This tutorial follows a three-helix minibinder against the holo-[acyl-carrier-protein] synthase of a Nitrospinota bacterium, an enzyme that loads acyl carrier protein with its phosphopantetheine arm. Everything said here about structure and binding is computed, and none of it is an experimental finding.

Target: MIDFSATLAGGPAIRAGVDICSQYRIRHAAERHGERFIHQVFTEREIAYCSTQADPYPSYTARFAAKEAVMKLLGKGVWVIPFTNVEVGRGAEGRPFIILTGKAEELARELGIKSMDVTISHEKDGYAVAFVTALADPKKPSSGR

Starting binder: MDEVERRFEKLFALLRQYQAGDKEARSVIQYALMMLIDAIPGDEELERELDEVLRIFSASPDAAAEVVRRELRRLLRAYRRRFA

Predicted structure:
């Protein structure tokens, strides 16, 4: 029997986070709080990209889900980490990637995170799902700074 | 304690962190205020007062932090009288 409640000694630790977010939730928050909500959650680069689209809300929803998934992976939530500390960038072919700053970056370093990847799926008028994985040094790493 | 009261309590803790020098708590407080407003069960006056708190804090976080804390305590008591 292998008990996976603890990471095997000496191997890399695997972390994951997933989030499902409805477009309705994001539209509703933006309608209620106006641009303050958008600027509070999304970085200027994210807003610049999403605003180029005829309907920006699928892209906002996807990024919100990704931010939440990262926060779950880090083991802290919106009461600790500003949303803008997690940015979803666009790489080659529009492939999403994660940029961490501030408290999110500090926590990732404390956890020994060495790499992070994200994948996003969404429906035109429904939900976005974001799945984030990371590899970290073994727990309480001698390298953790 | 219900969910609205928990959100008030978390805001008090965040304001203490902010005043103790945690500058990134500013952004967390602003979002937390939006979440608190959303949790209010259909009381337009309380929602408007909380929106004013958000506006004041956002405009001058350092100068307004103590006033904002005092107003949140008053609004928590008002909430308890109406709903809790």
């Amino acid at each position: 029997m292998i008990d996976f409640s603890a990471t095997l000694a000496g191997g890399p630790a695997i972390r994951a986070g997933v989030d499902i977010c409805s477009q309705y939730r994001i539209r509703h928050a933006a309608e209620r709080h106006g641009e303050r909500f958008i600027h509070q959650v999304f970085t200027e680069r994210e807003i610049a990209y999403c605003s180029t689209q005829a309907d920006p809300y699928p892209s906002y929803t996807a990024r919100f889900a990704a931010k939440e998934a990262v926060m779950k992976l880090l083991g802290k939530g919106v009461w600790v980490i500003p949303f803008t500390n997690v940015e979803v960038g666009r790489g080659a072919e529009g492939r999403p990637f994660i940029i961490l700053t501030g408290k999110a970056e500090e926590l990732a370093r404390e956890l020994g995170i060495k790499s992070m990847d994200v994948t996003i799926s969404h429906e035109k008028d429904g939900y976005a799902v974001a799945f984030v994985t990371a590899l970290a040094d073994p727990k309480k790493p001698s390298s953790g700074r | 304690m219900d969910e609205v009261e928990r959100r008030f309590e978390k805001l008090f803790a965040l304001l203490r962190q902010y005043q103790a020098g945690d500058k990134e708590a500013r952004s967390v407080i602003q979002y937390a205020l939006m979440m608190l407003i959303d949790a209010i069960p259909g009381d337009e006056e309380l929602e408007r007062e909380l929106d004013e708190v958000l506006r004041i804090f956002s405009a001058s976080p350092d100068a307004a932090a103590e006033v904002v804390r005092r107003e949140l305590r008053r609004l928590l008591r008002a909430y308890r009288r109406r709903f809790a």

The starting binder lays its second helix between two parts of the target: a helix carrying R32, H33, R36, F37, Q40 and V41, and a loop running from V78 to P82. Binder residues V28, Y31, A32 and M35 face the loop, where W79 is the largest side chain. Y31 also reaches F37 and V41, beside M34, which packs against H33, R36, F37 and Q40. Helix 1 adds R7, K10 and L14 against W79. Helix 3 brings acids, E47 and D51, to the target's arginines.

Each candidate below changes the incumbent, the best design so far. Try to answer before reading on.

## Candidate 1: V28L/Q30I

Q: In helix 2, V28 packs on the target's W79 and P82, and Q30 on its Q40. Can you please tell me, is V28L/Q30I better, worse or the same as the incumbent for predicted binding?

A: Better, by prediction, so it becomes the incumbent. L28 now touches V80 and I81 as well as W79 and P82, while I30 stays on Q40. The longer greasy side chain probably covers more of the loop, though the two replacements were not separated.

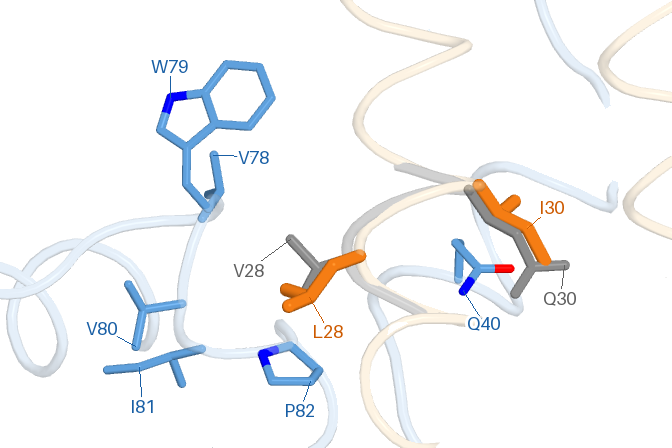
V28L/Q30I beside target residues Q40 and V78 to P82, with the old side chains gray, the new ones orange and the target's residues blue. Here and below, any dashes link polar atoms that lie close in one sampled model; only those that persist from model to model count as bonds in the text.

## Candidate 2: M34E/M35W

Q: M34 packs on the target's H33, R36, F37 and Q40; its neighbor M35 packs on V78 and W79. Would you kindly say whether M34E/M35W is a gain or a loss?

A: Seemingly a large loss in predicted binding; the incumbent stays. The model finds no placement it trusts, so the new contacts can't be read. A charged E34 probably suits F37 poorly, but W35 may share the blame.

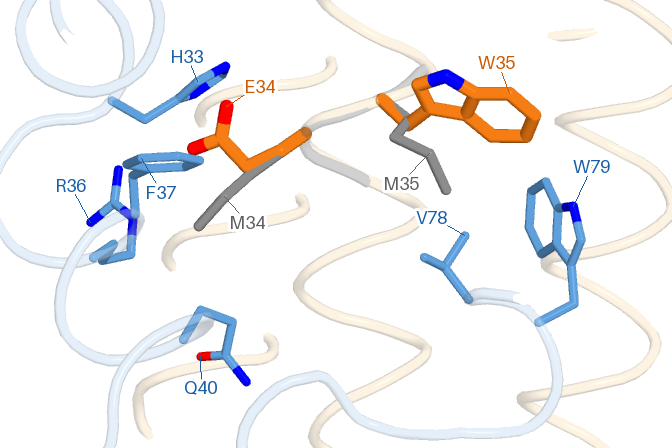
M34E/M35W laid onto the earlier design's pose, near target residues H33, R36, F37, Q40, V78 and W79.

## Candidate 3: Y31H/E47D

Q: Y31 packs on the target's F37, V41, V78 and F83, while E47 in helix 3 only brushes R32. Explain what Y31H/E47D does to the predicted binding.

A: It is expected to impair it badly, and the incumbent stays. H31 keeps V78 and F83 but loses F37 and V41; D47 is as marginal as E47 was. The smaller, more polar ring probably fills this greasy pocket less well.

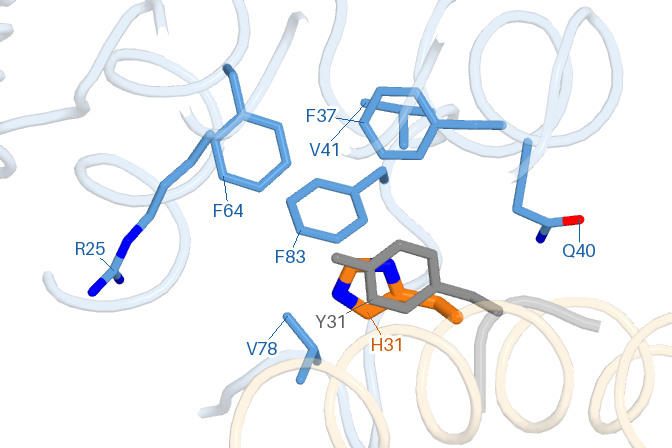
Y31H near target residues F37, V41, V78 and F83.

## Candidate 4: Y31L

Q: The same tyrosine, with its contacts to F37, V41, V78 and F83, now changes alone. Is Y31L better, worse or the same as the incumbent?

A: Worse, the model predicts, so the incumbent stays. L31 still meets F37, V41 and F83, and trades V78 for W79. Elsewhere, binder S27 loses its hydrogen bonds to Q40, and D22 gains a salt bridge with the target's K103. Greasiness alone apparently doesn't replace tyrosine's larger ring.

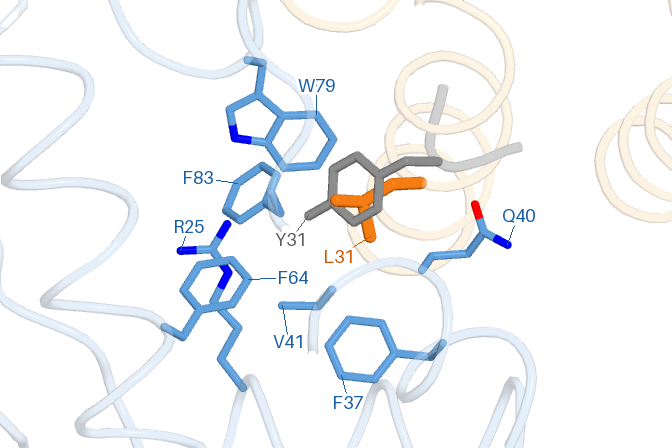
Y31L near target residues F37, V41, W79 and F83.

## Candidate 5: A32M

Q: A32 is a small residue packed on the target's W79. In your view, is A32M a gain or a loss?

A: Seemingly a large loss in predicted binding; the incumbent stays. M32 still packs on W79, but S27 loses its hydrogen bonds to Q40 and its contact with P82. The bulkier side chain may crowd the helix away from its best seat.

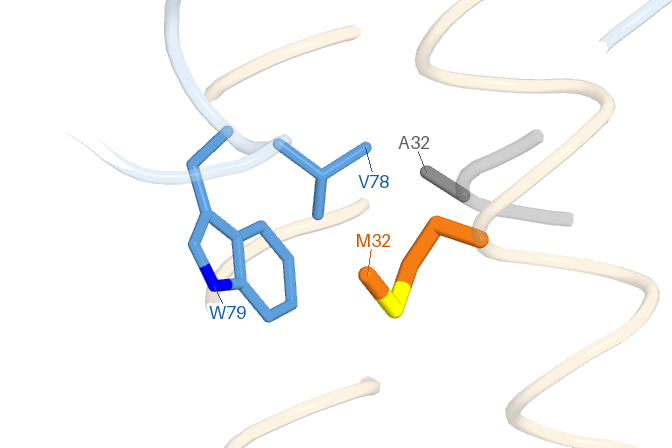
A32M near target residues V78 and W79.

## Candidate 6: L28P/D51E

Q: L28 packs on W79, V80, I81 and P82, and D51 in helix 3 forms a salt bridge with the target's R32. Explain what L28P/D51E does to the predicted binding.

A: It is predicted to weaken it, so the incumbent stays. P28 loses I81, E51 barely reaches R32, and both Y31 and M35 let go of V78. Proline usually disturbs a helix, which may explain part of this, but the lost salt bridge may matter too.

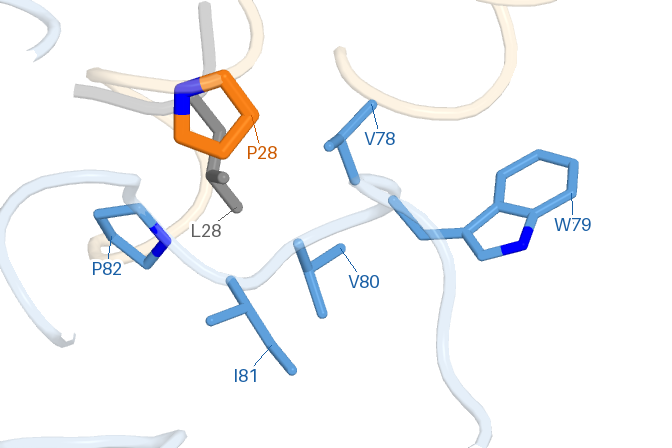
L28P near target residues V78 to P82.

## Candidate 7: L14I

Q: L14, in helix 1, packs on the target's W79. Is L14I better, worse or the same as the incumbent?

A: Worse, by prediction; the incumbent stays. I14 still packs on W79, but S27 loses its side-chain hydrogen bond to Q40 and its contact with P82. Isoleucine is as greasy as leucine and the same size, so the contacts don't really explain the drop.

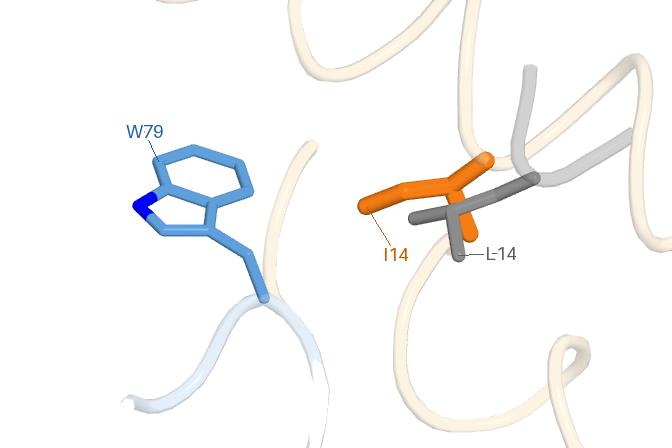
L14I beside the target's W79.

## Candidate 8: D38K/L54F

Q: D38 hydrogen-bonds to and packs on the target's H33; L54 in helix 3 packs on R36. Is D38K/L54F a gain or a loss?

A: Seemingly a large loss in predicted binding, and the incumbent stays. No reliable pose emerges. K38 would bring a positive charge toward a patch holding R32 and R36, a likely problem, though F54 could be at fault as well.

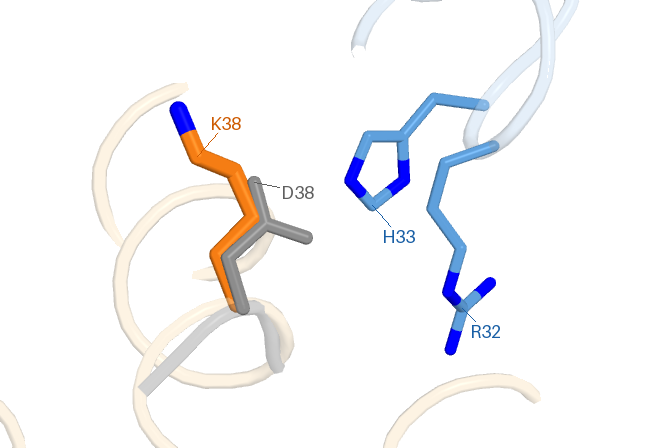
D38K laid onto the earlier design's pose, near target residues R32 and H33.

## Candidate 9: K10Q/L54K

Q: K10 packs on W79 from helix 1, and L54 on R36 from helix 3. Explain what K10Q/L54K does to the predicted binding.

A: It is expected to impair it severely; the incumbent stays. Again the modelled placement is too uncertain to read. K54 would set a positive charge near the target's R36, which probably hurts, but Q10's share is unknown.

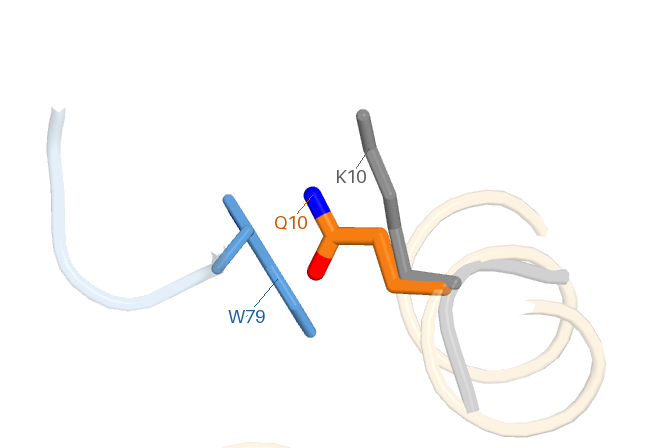
K10Q laid onto the earlier design's pose, beside the target's W79.

## Candidate 10: E24D/L28Q

Q: E24, at the start of helix 2, just grazes P82, while L28 packs on W79, V80, I81 and P82. Is E24D/L28Q better, worse or the same as the incumbent?

A: Far worse, the model predicts, so the incumbent stays. Q28 makes a hydrogen bond to W79's backbone but keeps packing only on I81 and P82, and S27 loses Q40 and P82. One polar contact probably doesn't repay the lost greasy cover. D24 sits much as E24 did.

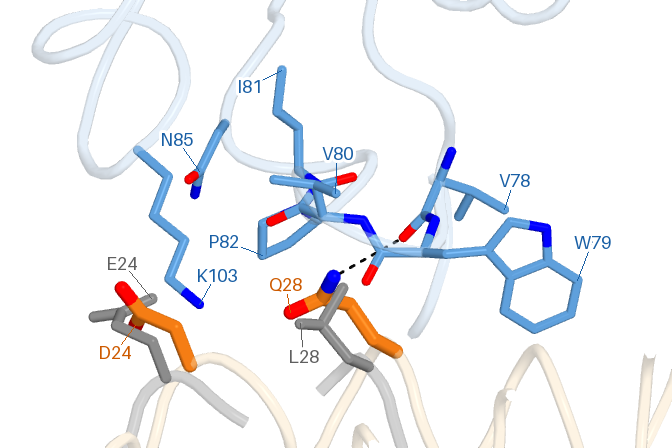
E24D/L28Q near target residues V78 to P82, N85 and K103.

## Candidate 11: L54F

Q: L54, packed on the target's R36, now changes alone. Would you call L54F a gain or a loss?

A: Seemingly a large loss in predicted binding; the incumbent stays. The model again gives no dependable pose. With nothing else altered, F54 itself is the cause here, perhaps because its ring is too bulky for the spot.

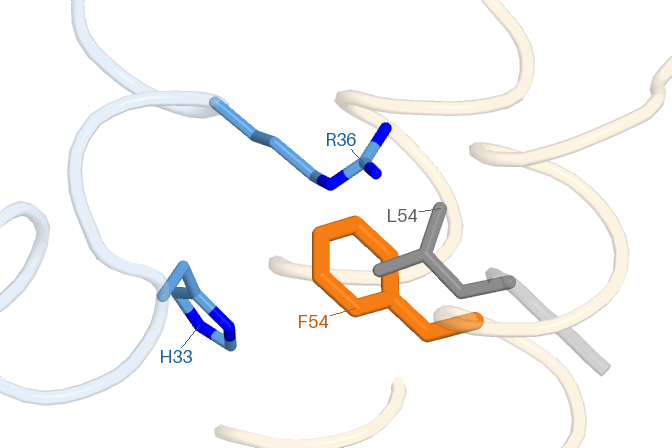
L54F near target residues H33 and R36.

## Candidate 12: M35L/R55E

Q: M35 packs on V78 and W79, while R55 in helix 3 has no steady partner on the target. Explain what M35L/R55E does to the predicted binding.

A: It is predicted to enhance it, and this candidate becomes the incumbent. L35 keeps W79 but gives up V78; E55 forms a salt bridge with the target's R36. Swapping a positive charge for a negative one near an arginine is the likelier source of the gain, though the pair was not split.

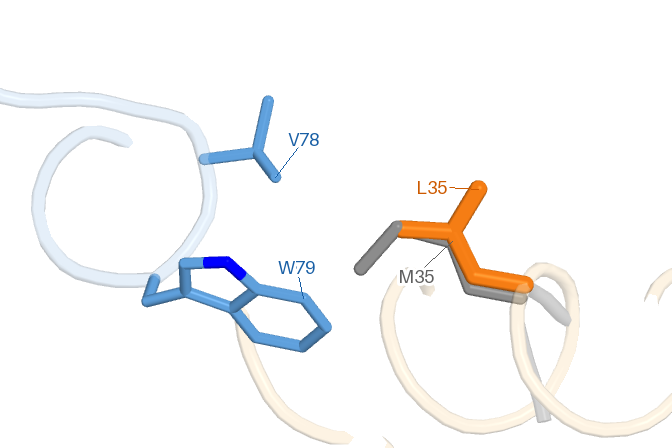
M35L near target residues V78 and W79.

## Candidate 13: L28V/I37Y

Q: L28 spans W79, V80, I81 and P82, and I37 packs on the target's H33. Is L28V/I37Y better, worse or the same as the incumbent?

A: Far worse, by prediction, so the incumbent stays. V28 shrinks back to W79 and P82. Y37 adds R32 to H33, and D38 now pairs with R32 while D51 loses it. The shorter side chain probably uncovers part of the loop, but Y37 may also be to blame.

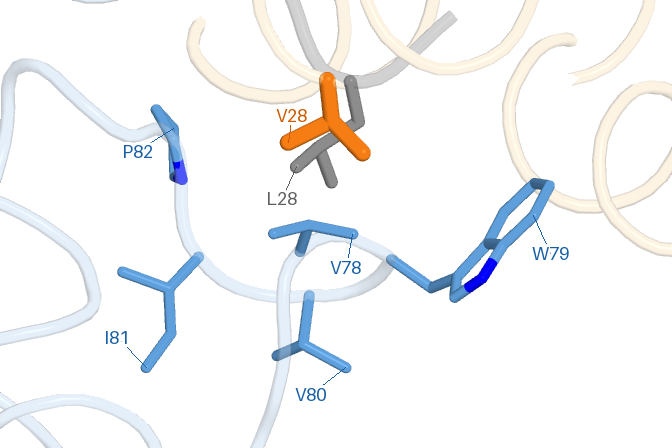
L28V near target residues V78 to P82.

## Candidate 14: L35I

Q: L35 packs on the target's W79. Is L35I a gain or a loss?

A: Seemingly neither; predicted binding is about the same, and the incumbent stays. I35 still packs on W79, although Y31 loses F37. The two side chains match in size and greasiness, which plausibly makes them interchangeable here.

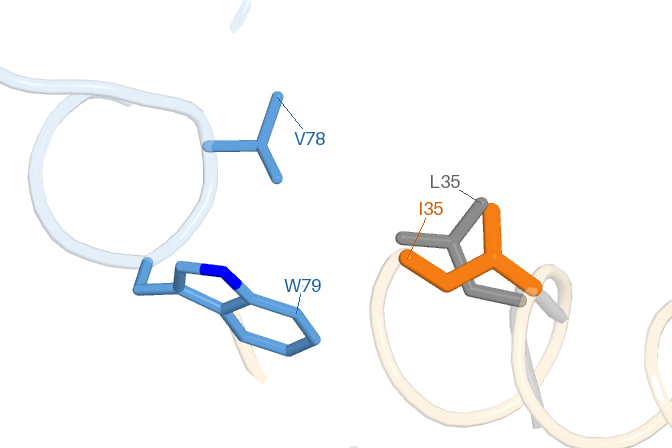
L35I near target residues V78 and W79.

## Candidate 15: Y31I/M34L

Q: Y31 packs on F37, Q40, V41, V78 and F83; M34 packs on H33, R36, F37 and Q40. Explain what Y31I/M34L does to the predicted binding.

A: It is expected to impair it badly, and the incumbent stays. I31 loses F37 and V78 but picks up W79. L34 drops Q40, though its backbone now hydrogen-bonds to H33. S27 also loses Q40 and P82. Two smaller side chains probably fill the groove less fully.

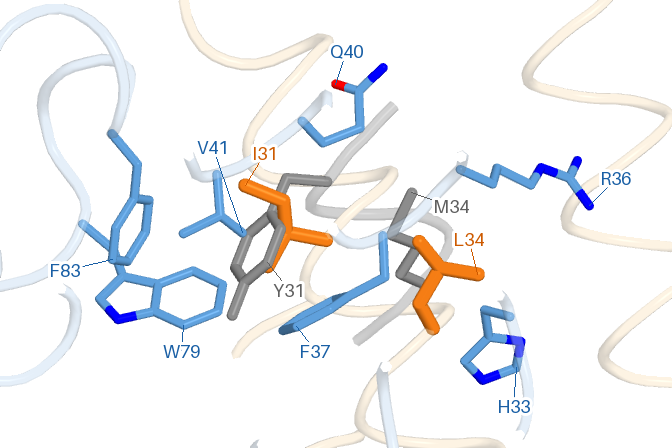
Y31I/M34L near target residues H33, R36, F37, Q40, V41, W79 and F83.

## Candidate 16: L14F/L28W

Q: L14 packs on W79, and L28 on W79, V80, I81 and P82. Is L14F/L28W better, worse or the same as the incumbent?

A: Far worse, the model predicts; the incumbent stays. No trustworthy pose appears. Two large rings around W79 may simply be too much bulk, and either could be responsible.

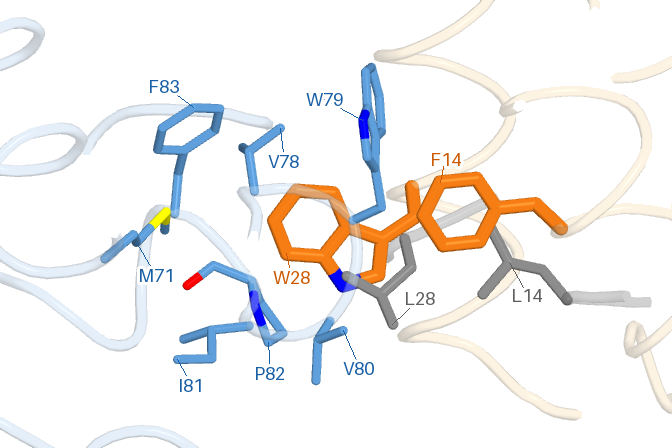
L14F/L28W near target residues M71 and V78 to F83.

## Candidate 17: K10M/D38L

Q: K10 packs on W79, and D38 hydrogen-bonds to and packs on H33. Is K10M/D38L a gain or a loss?

A: Seemingly a large loss in predicted binding, so the incumbent stays. The pose is too unsure to interpret. L38 cannot offer the charge or side-chain hydrogen bond of D38, a likely cost, but M10 is not cleared.

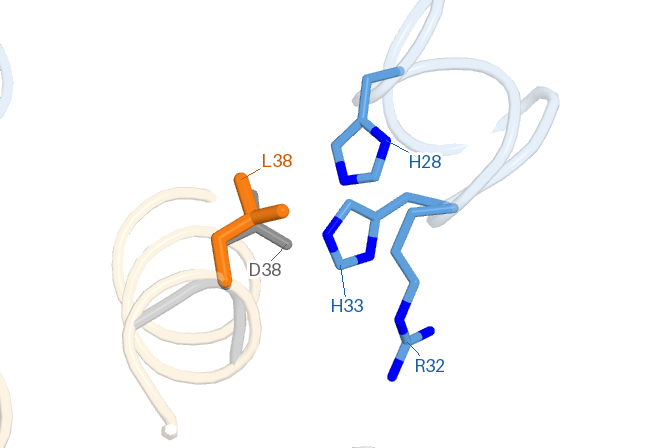
D38L laid onto the earlier design's pose, near target residues H28, R32 and H33.

## Candidate 18: R7E/A32D

Q: R7 barely meets W79 from helix 1, while A32 packs on it from helix 2. Explain what R7E/A32D does to the predicted binding.

A: It is predicted to weaken it; the incumbent stays. Neither E7 nor D32 holds a steady contact, K10 leaves W79, and S27 loses its hydrogen bonds to Q40. Acids probably make poor neighbors for the greasy face of W79.

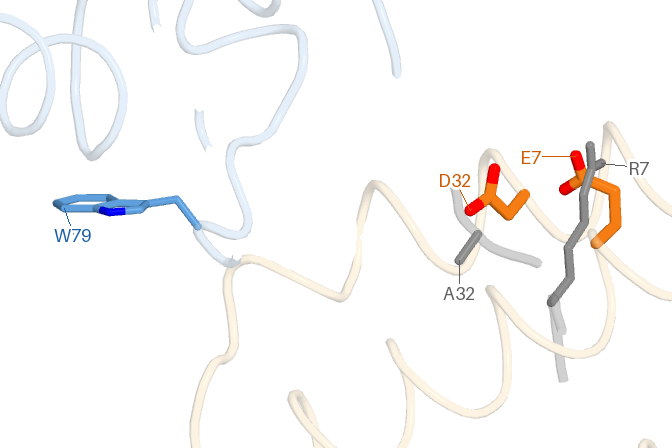
R7E/A32D beside the target's W79.

## Candidate 19: A32G

Q: A32, packed on W79, now changes alone. Is A32G better, worse or the same as the incumbent?

A: Better, by prediction, and it becomes the incumbent. G32 scarcely meets W79, yet L11 from helix 1 now packs there, while D38 gives up its packing on H33. Removing bulk may let W79 settle closer to helix 1, although glycine usually loosens a helix.

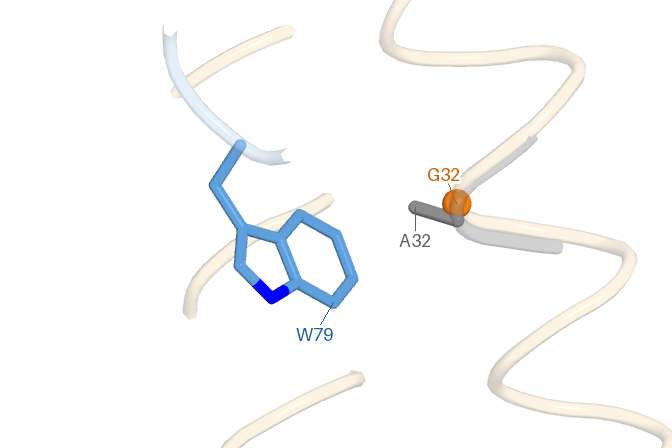
A32G beside the target's W79.

## What this target wants

The last incumbent is the best design overall, predicted to bind far better than the start. It carries V28L, Q30I, A32G, M35L and R55E.

Final binder: MDEVERRFEKLFALLRQYQAGDKEARSLIIYGLMLLIDAIPGDEELERELDEVLEIFSASPDAAAEVVRRELRRLLRAYRRRFA

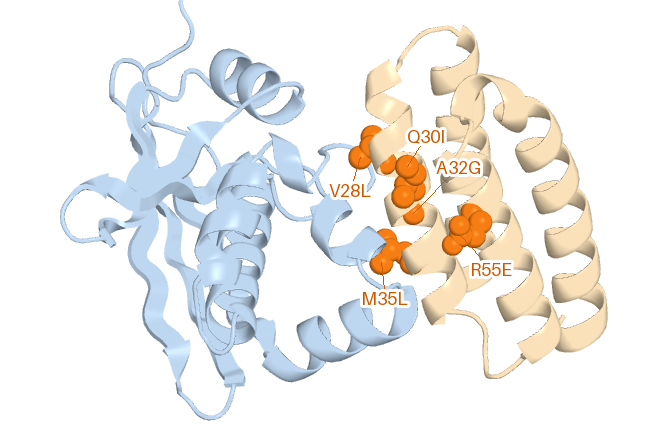
The whole final complex, target pale blue and binder pale orange, with the side chains that differ from the start as orange spheres.

The predictions favor a greasy helix 2 seated between the target's helix and its W79 loop. Position 28 seems to want leucine: valine, proline, glutamine and tryptophan all fared worse, though always alongside another change. Position 31 wants tyrosine; leucine alone was worse, and histidine and isoleucine failed in pairs. Position 32 wants to be tiny, with glycine over alanine and methionine strongly disfavored. Position 35 accepts leucine or isoleucine equally, and methionine at 34 is best left alone.

Around the target's R32, H33 and R36, the predictions favor acids: D38, D51 and probably E55. Avoid placing positive charge there. Keep leucine at 54, where phenylalanine alone did great harm, and at 14, where even isoleucine cost something. K10 is also safer kept, though its replacements were never tested alone.